User: The target is a DUF86 domain-containing protein from Actinomycetota.

Target sequence: MTRDDQQRLLDILECVNDLAQISKLTLNDFLSNKIAQRAAERLLEIIGEAANSLGEEFKARHGGVEWRQLIALRHLLAHHYHRVDPQQIWIVITAQIPELVYSLGSDVR

Starting nanobody, numbered sequentially along the chain: QLQLVESGGGLVQAGGSMRLSCAASRNVFFFSPGWHRQAPGKQRELVAKIFFEGTDYADSVKGRFTISRDNTKNTVYLQMNSLKVEDTAVYYCAARGMIRPPTYWGQGTQVTVSS

Co-folded model of the target and the binder:
Amino acid sequence: MTRDDQQRLLDILECVNDLAQISKLTLNDFLSNKIAQRAAERLLEIIGEAANSLGEEFKARHGGVEWRQLIALRHLLAHHYHRVDPQQIWIVITAQIPELVYSLGSDVR
Amino acid sequence: QLQLVESGGGLVQAGGSMRLSCAASRNVFFFSPGWHRQAPGKQRELVAKIFFEGTDYADSVKGRFTISRDNTKNTVYLQMNSLKVEDTAVYYCAARGMIRPPTYWGQGTQVTVSS
């Protein structure tokens, strides 16, 4: 794992931890909290950007992650023309993102 | 839990068209929905898959099959044109989360292409 890969991985983990704090809301609180919604969107975008910068050898070691989908988050969430439904953001941050630490476990510990 | 139910299969003549539908019990926008198929005596194979930005197709179906989705109906479609006898299989709807298995599977729908 390169030094650049290590730094991108730390960037991802920081975002996952921040999203975990947002996940402590209820769904209803999240849907009525535009600041939390914008923070979640930006954190997911950063994860996608960091994932895009990871080396191909790193991604090959972690083939269980759908890297193409994770990387595409940066494009999906950076465009102000098509805001993603906050209910769908909630599903990603509560049901999918927490598994990222587990899937990357050998390289993060 | 995500449940997937396929419909639209049946008997069709070679050269014909058929459209499969997959109704999802929840929104699959952030899943990678797709279609797989299994012919008798063969392993299940990927046919088509949707990503946020783009689609993948098996080489054997490129140009003939089209995957699409309607997020307002939580439904994924497979349009199959120019069908061949070798397309005969049970077709399964699938969806996979971005991070880790499991892959969610439907029960399958039989497609039979007669010569």
């Amino acid at each position: 794992m390169t030094r650049d890969d290590q730094q991108r991985l730390l960037d991802i983990l920081e975002c996952v931890n921040d999203l975990a704090q947002i996940s402590k809301l209820t769904l209803n609180d999240f849907l009525s909290n535009k600041i939390a919604q914008r923070a979640a969107e930006r954190l997911l975008e950063i994860i996608g950007e960091a994932a895009n910068s990871l080396g191909e050898e790193f991604k090959a070691r972690h083939g269980g992650v759908e890297w193409r989908q994770l990387i595409a988050l940066r494009h999906l969430l950076a465009h102000h023309y098509h805001r993603v439904d906050p209910q769908q953001i909630w599903i990603v941050i509560t049901a999918q993102i927490p598994e990222l630490v587990y899937s990357l476990g050998s390289d993060v510990r | 839990q995500l449940q997937l139910v396929e419909s639209g299969g049946g008997l069709v003549q070679a050269g014909g068209s058929m459209r499969l539908s997959c109704a999802a019990s929840r929104n699959v926008f952030f899943f990678s929905p797709g279609w797989h198929r299994q012919a008798p005596g063969k392993q299940r194979e990927l046919v088509a898959k949707i990503f946020f930005e783009g689609t993948d197709y098996a080489d054997s179906v490129k140009g003939r099959f089209t995957i699409s989705r309607d997020n307002t109906k939580n439904t994924v479609y497979l349009q199959m044109n120019s069908l061949k006898v070798e397309d005969t299989a049970v077709y399964y709807c699938a969806a996979r989360g971005m991070i880790r298995p499991p892959t969610y599977w439907g029960q399958g729908t039989q497609v039979t292409v007669s010569s």

Model: All structures and changes in binding here are predictions, not measurements.

User: What does I99L, in the nanobody's CDR3, do in the first round?

Model: It ranks lower than the starting design, which remains the reference, meaning the best design so far. Leucine is as large and oily as isoleucine but branches farther from the backbone. Neither design is placed reliably on the target, so no contact explains the drop.

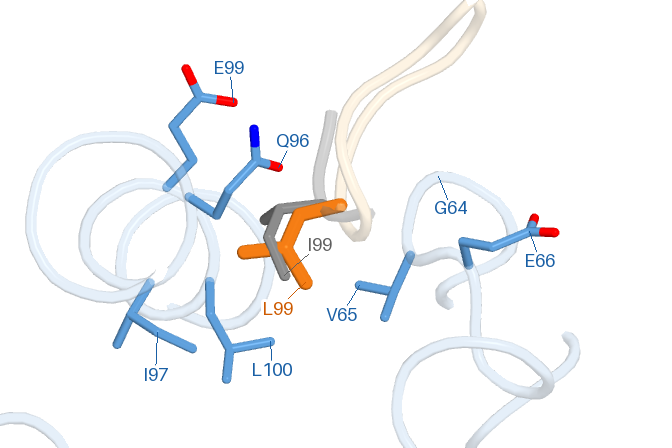
I99L near target V65, E99 and L100, with the old side chain gray, the new one orange and target residues blue. Each close-up shows one of several predicted models, with close polar atoms joined by dashes; the discussion ignores those that don't recur across predictions.

User: What about R100F, next door in CDR3?

Model: By the model, this variant is less likely to bind. A flexible, positive side chain that can donate hydrogen bonds becomes a nonpolar ring. With the pose uncertain before and after, I cannot name a lost partner.

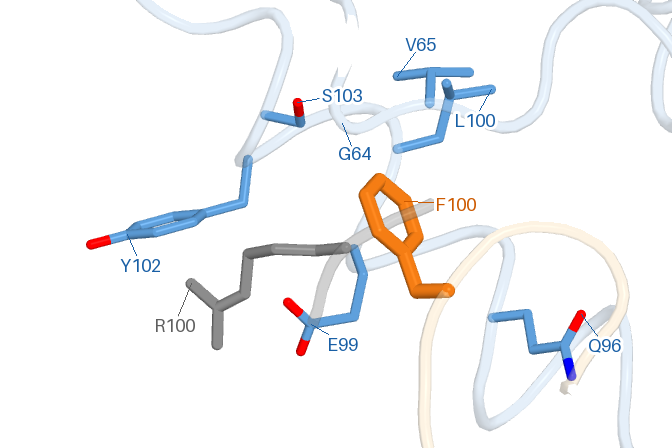
R100F with target G64, V65, E99 and Y102.

User: Suppose I99L is paired with E53G in CDR2.

Model: The pair ranks below the reference. Glycine removes a negative charge and loosens the backbone, and the binding position stays unresolved. Since I99L also ranks lower alone, the drop cannot be pinned on E53G.

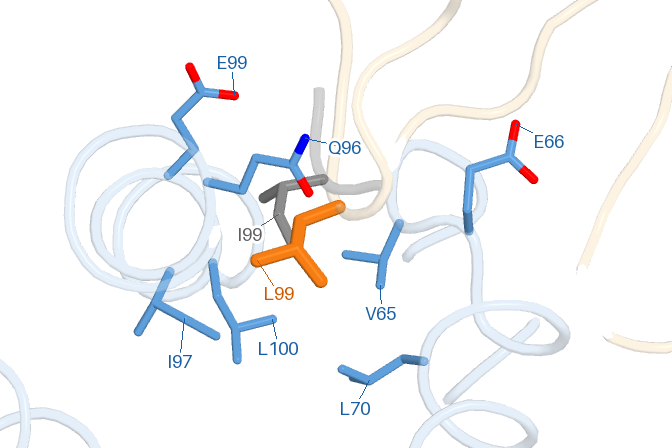
I99L with target V65, E66, E99 and L100.

User: How do F29S in CDR1 and M98G in CDR3 fare together?

Model: They make binding less likely, by the model. Both remove hydrophobic surface that could be buried against a partner, but there is no dependable pose to check that idea, and their effects are not separated.

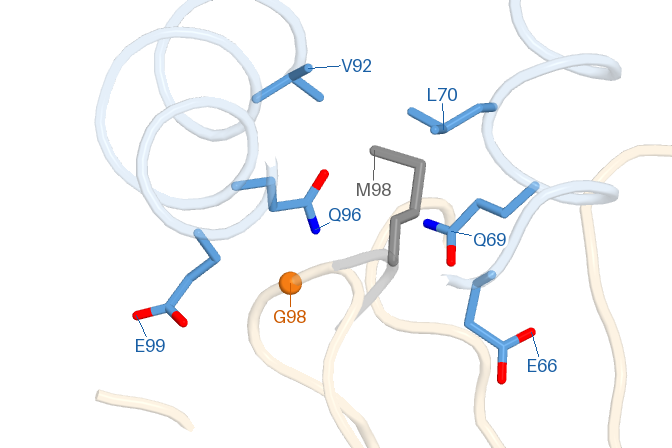
M98G with target Q69, L70, V92 and Q96.

User: And F30M in CDR1 with M98N?

Model: This combination ranks lower too. An aromatic ring becomes a flexible chain at binder position 30, while 98 turns shorter and polar. The model settles on no clear arrangement of the complex, and either mutation could be responsible.

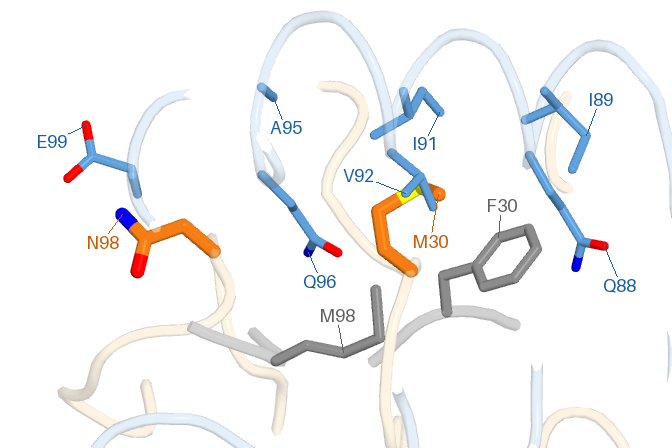
F30M and M98N with target Q88, I89, V92 and Q96.

User: What happens with F30S and F31H, both in CDR1?

Model: The model puts this design below the reference. Two adjacent phenylalanines give way to a small hydroxyl side chain and a polar ring. Losing nonpolar bulk may matter, though no trustworthy contacts are available to support that.

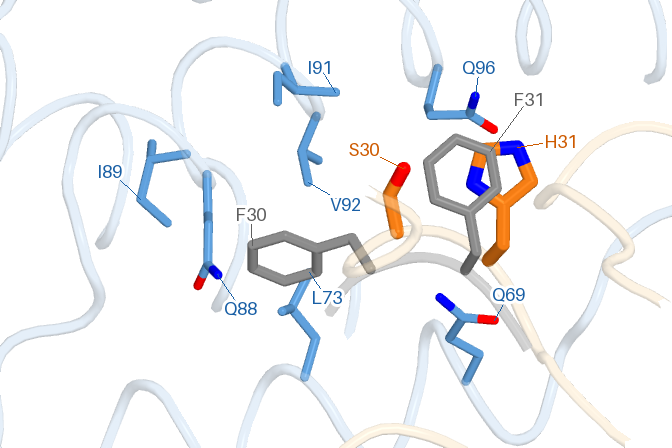
F30S and F31H with target L73, I89, V92 and Q96.

User: The next round combines G97T and R100V in CDR3. How does it compare?

Model: It ranks lower. Both new residues branch close to the backbone, which could restrict the loop, and the arginine's charge is gone. How either version meets the target is unclear, so the cause stays open.

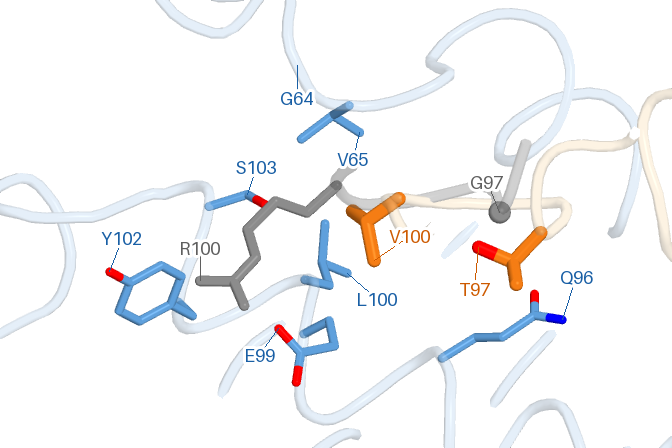
G97T and R100V with target G64, V65, Q96 and E99.

User: What does S32D do in CDR1?

Model: Predicted binding becomes less likely. Aspartate puts a negative charge where there was a small neutral hydroxyl, but the pose is too uncertain to say what that charge faces.

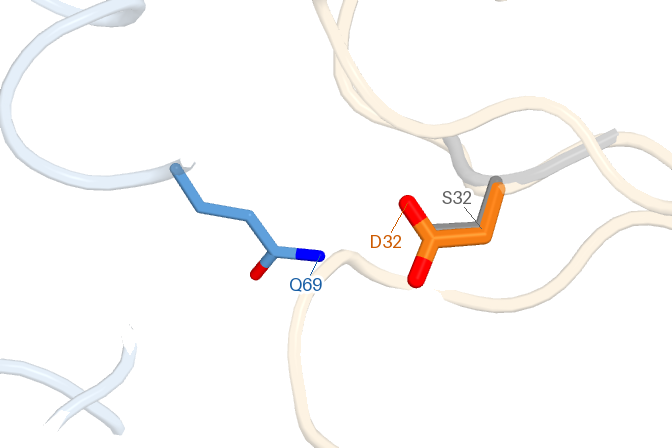
S32D near target Q69, with the old binder laid onto the new pose.

User: And N27V, in the same loop?

Model: The reference ranks higher than this variant. Valine trades an amide capable of hydrogen bonding for a branched hydrocarbon. Neither design has a settled interface from which to read a reason.

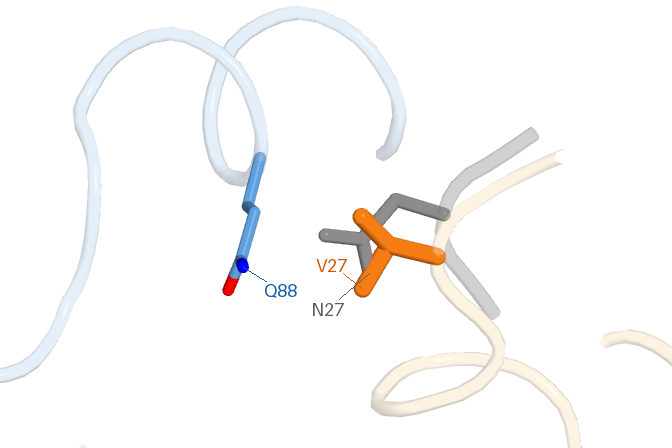
N27V beside target Q88.

User: How about M98Q by itself?

Model: It ranks lower. Glutamine has roughly methionine's reach with a polar tip, so this single mutation suggests that binder position 98 prefers a nonpolar side chain. That inference rests on chemistry, as the placement is still unreliable.

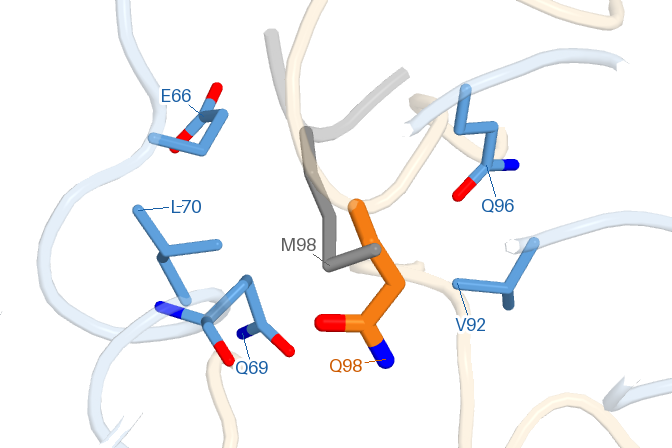
M98Q with target Q69, L70, V92 and Q96.

User: What if S32R comes with F51Y in CDR2?

Model: Together they leave the nanobody less likely to bind, by the model. One adds a long positive side chain, and the other adds a hydroxyl to a ring. Without a credible pose or separate variants, I cannot divide the effect between them.

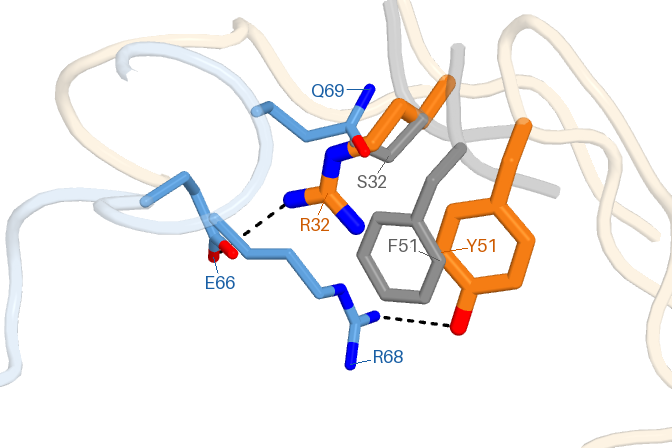
S32R and F51Y with target E66, R68 and Q69.

User: And S32L alone?

Model: It ranks about level with the starting design, which stays the reference. A larger, hydrophobic side chain brings no evident gain or cost here, and the nanobody still lacks a well-defined position on the target.

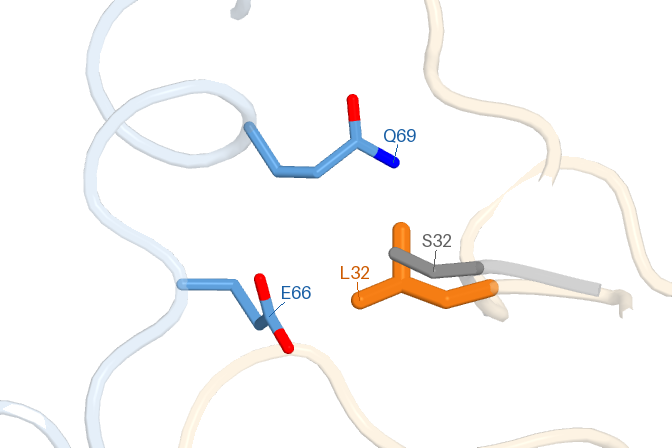
S32L near target E66 and Q69.

User: What comes of M98F with P101K, both in CDR3?

Model: This design ranks far higher and becomes the reference, carrying both mutations forward. Where the earlier pose was uncertain, there is now an interface to read. Binder F98 rests against target Q69, L70, L73, V92, Q96 and I97, all in helices, and its backbone hydrogen bonds to the backbone of target E66 in a loop.

A broad, rigid ring plausibly fills this largely hydrophobic patch better than flexible methionine, which also fits the lower ranks of designs with glycine, asparagine or glutamine there. Binder K101 has no lasting contact with the target, but replacing proline could free CDR3 to change shape. The contacts point toward F98, yet neither mutation is tested alone, so the gain belongs to the pair.

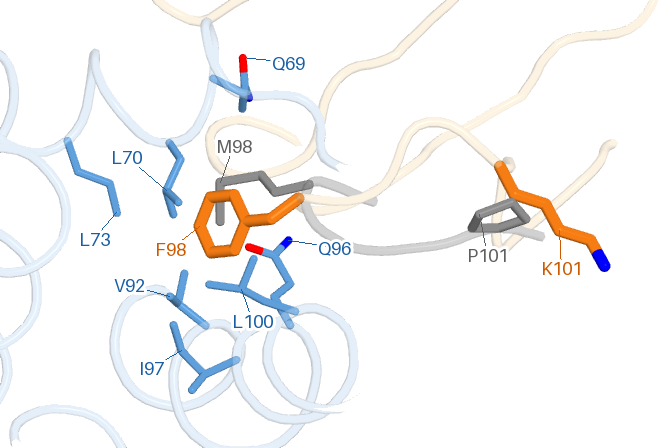
M98F and P101K with target L70, L73, V92, Q96 and I97.

User: On that reference, what does I99N do?

Model: The ranking is essentially unchanged, and the mutation is not kept. Binder I99 lies against target E99, whereas N99 hydrogen bonds to target S103 instead. The new polar bond may roughly repay the lost packing.

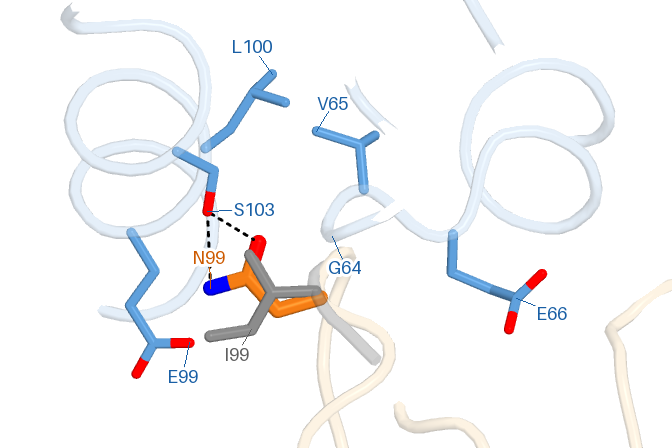
I99N with target V65, E99, L100 and S103.

User: What about I99V?

Model: By the model it is more likely to bind, so V99 joins the reference. Valine touches target E99 just as isoleucine does, while elsewhere binder F52 stops packing against target Q69. Those contacts do not explain the gain. Valine keeps isoleucine's branching with one carbon fewer, and may simply sit more easily beside the helix.

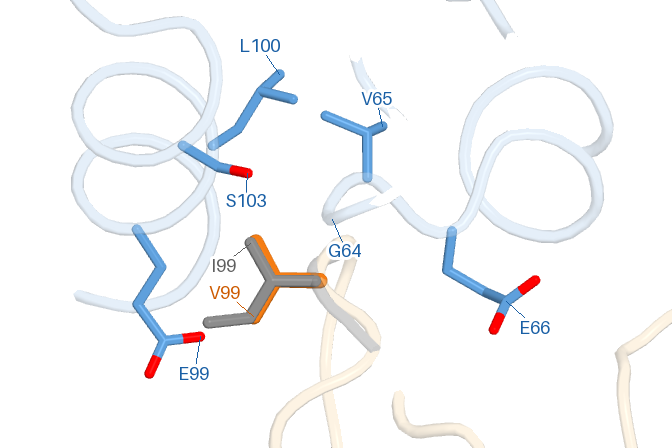
I99V with target V65, E66, E99 and L100.

User: And V99Y at the same position?

Model: That ranks far lower, and valine stays. Tyrosine still meets target E99, reaches target V65 and L100, and hydrogen bonds to the backbone of that leucine. Meanwhile, binder T103 loses its hydrogen bond to target E99. The bulky ring may push CDR3 out of a better arrangement, so added contacts at one residue need not improve the whole interface.

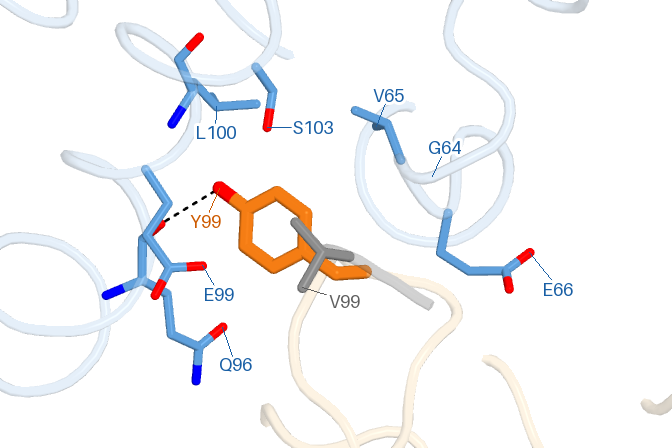
V99Y with target V65, E99, L100 and S103.

User: How does a round with R96N, near the base of CDR3, turn out?

Model: It ranks higher and is kept as the reference. Binder R96 has no consistent partner on the target, while N96 hydrogen bonds to target E66. Arginine might seem the natural match for glutamate, but the shorter amide appears better positioned to meet it.

CDR1 contacts change too: binder S32 gains a hydrogen bond to target Q69 as the backbone of binder F30 loses one to the same residue. Some of the benefit may come from this adjustment.

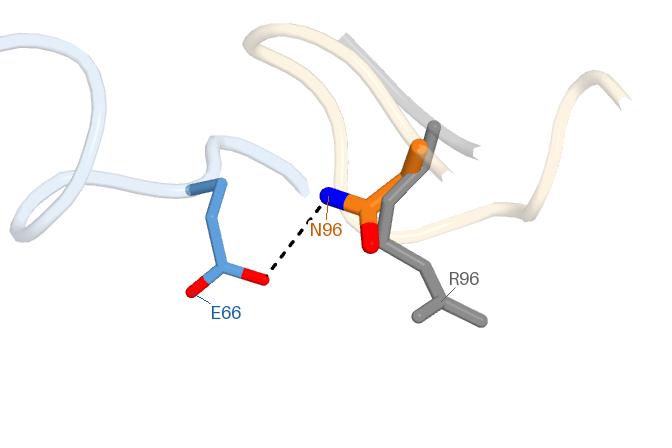
R96N beside target E66.

User: Which design ranks highest overall?

Model: The one carrying R96N, M98F, I99V and P101K. It ranks far above the start, and its interface is predicted with confidence.

Its sequence is: QLQLVESGGGLVQAGGSMRLSCAASRNVFFFSPGWHRQAPGKQRELVAKIFFEGTDYADSVKGRFTISRDNTKNTVYLQMNSLKVEDTAVYYCAANGFVRKPTYWGQGTQVTVSS

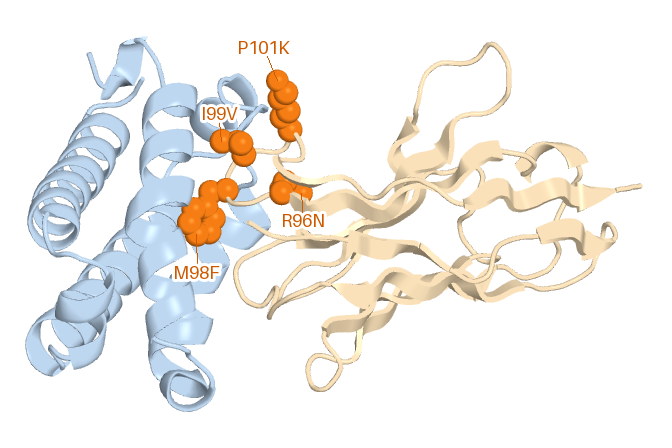
The whole final complex, with the target pale blue, the binder pale orange and the side chains of R96N, M98F, I99V and P101K as orange spheres.

User: What does this target want from a binder?

Model: The predictions favor aromatic side chains against the target's hydrophobic helical surface. Binder F98 covers target L70, L73, V92, I97 and L100, and binder F30 meets target L73, L76, V84, I89 and V92. Around them, binder F29 touches target L76 and R83, binder F31 touches target Q96, and binder F52 lies against target A72, L76 and H80.

They also favor polar partners around target E66, which forms salt bridges with binder K49 and R100 and a hydrogen bond with the short amide of binder N96. Binder R100 also hydrogen bonds to the target's loop backbone at G63 and G64. Binder D56 pairs with target R68, while binder S32 and E53 hydrogen bond to target Q69 and H75, respectively. Most of these roles are read from the final model and are not isolated by single mutations.

The changes to avoid, as judged on the starting design, are a polar residue at binder position 98, a hydrophobic replacement for N27 or R100, and aspartate at 32. Removing CDR1 phenylalanines also looks unfavorable, though only combined mutations test it. At binder position 99, small, branched valine does best, while leucine ranks below isoleucine and tyrosine far below valine. Overall, the predictions favor a CDR3 with an amide at 96, a compact residue at 99, arginine at 100, and phenylalanine at 98 accompanied by lysine in place of proline at 101.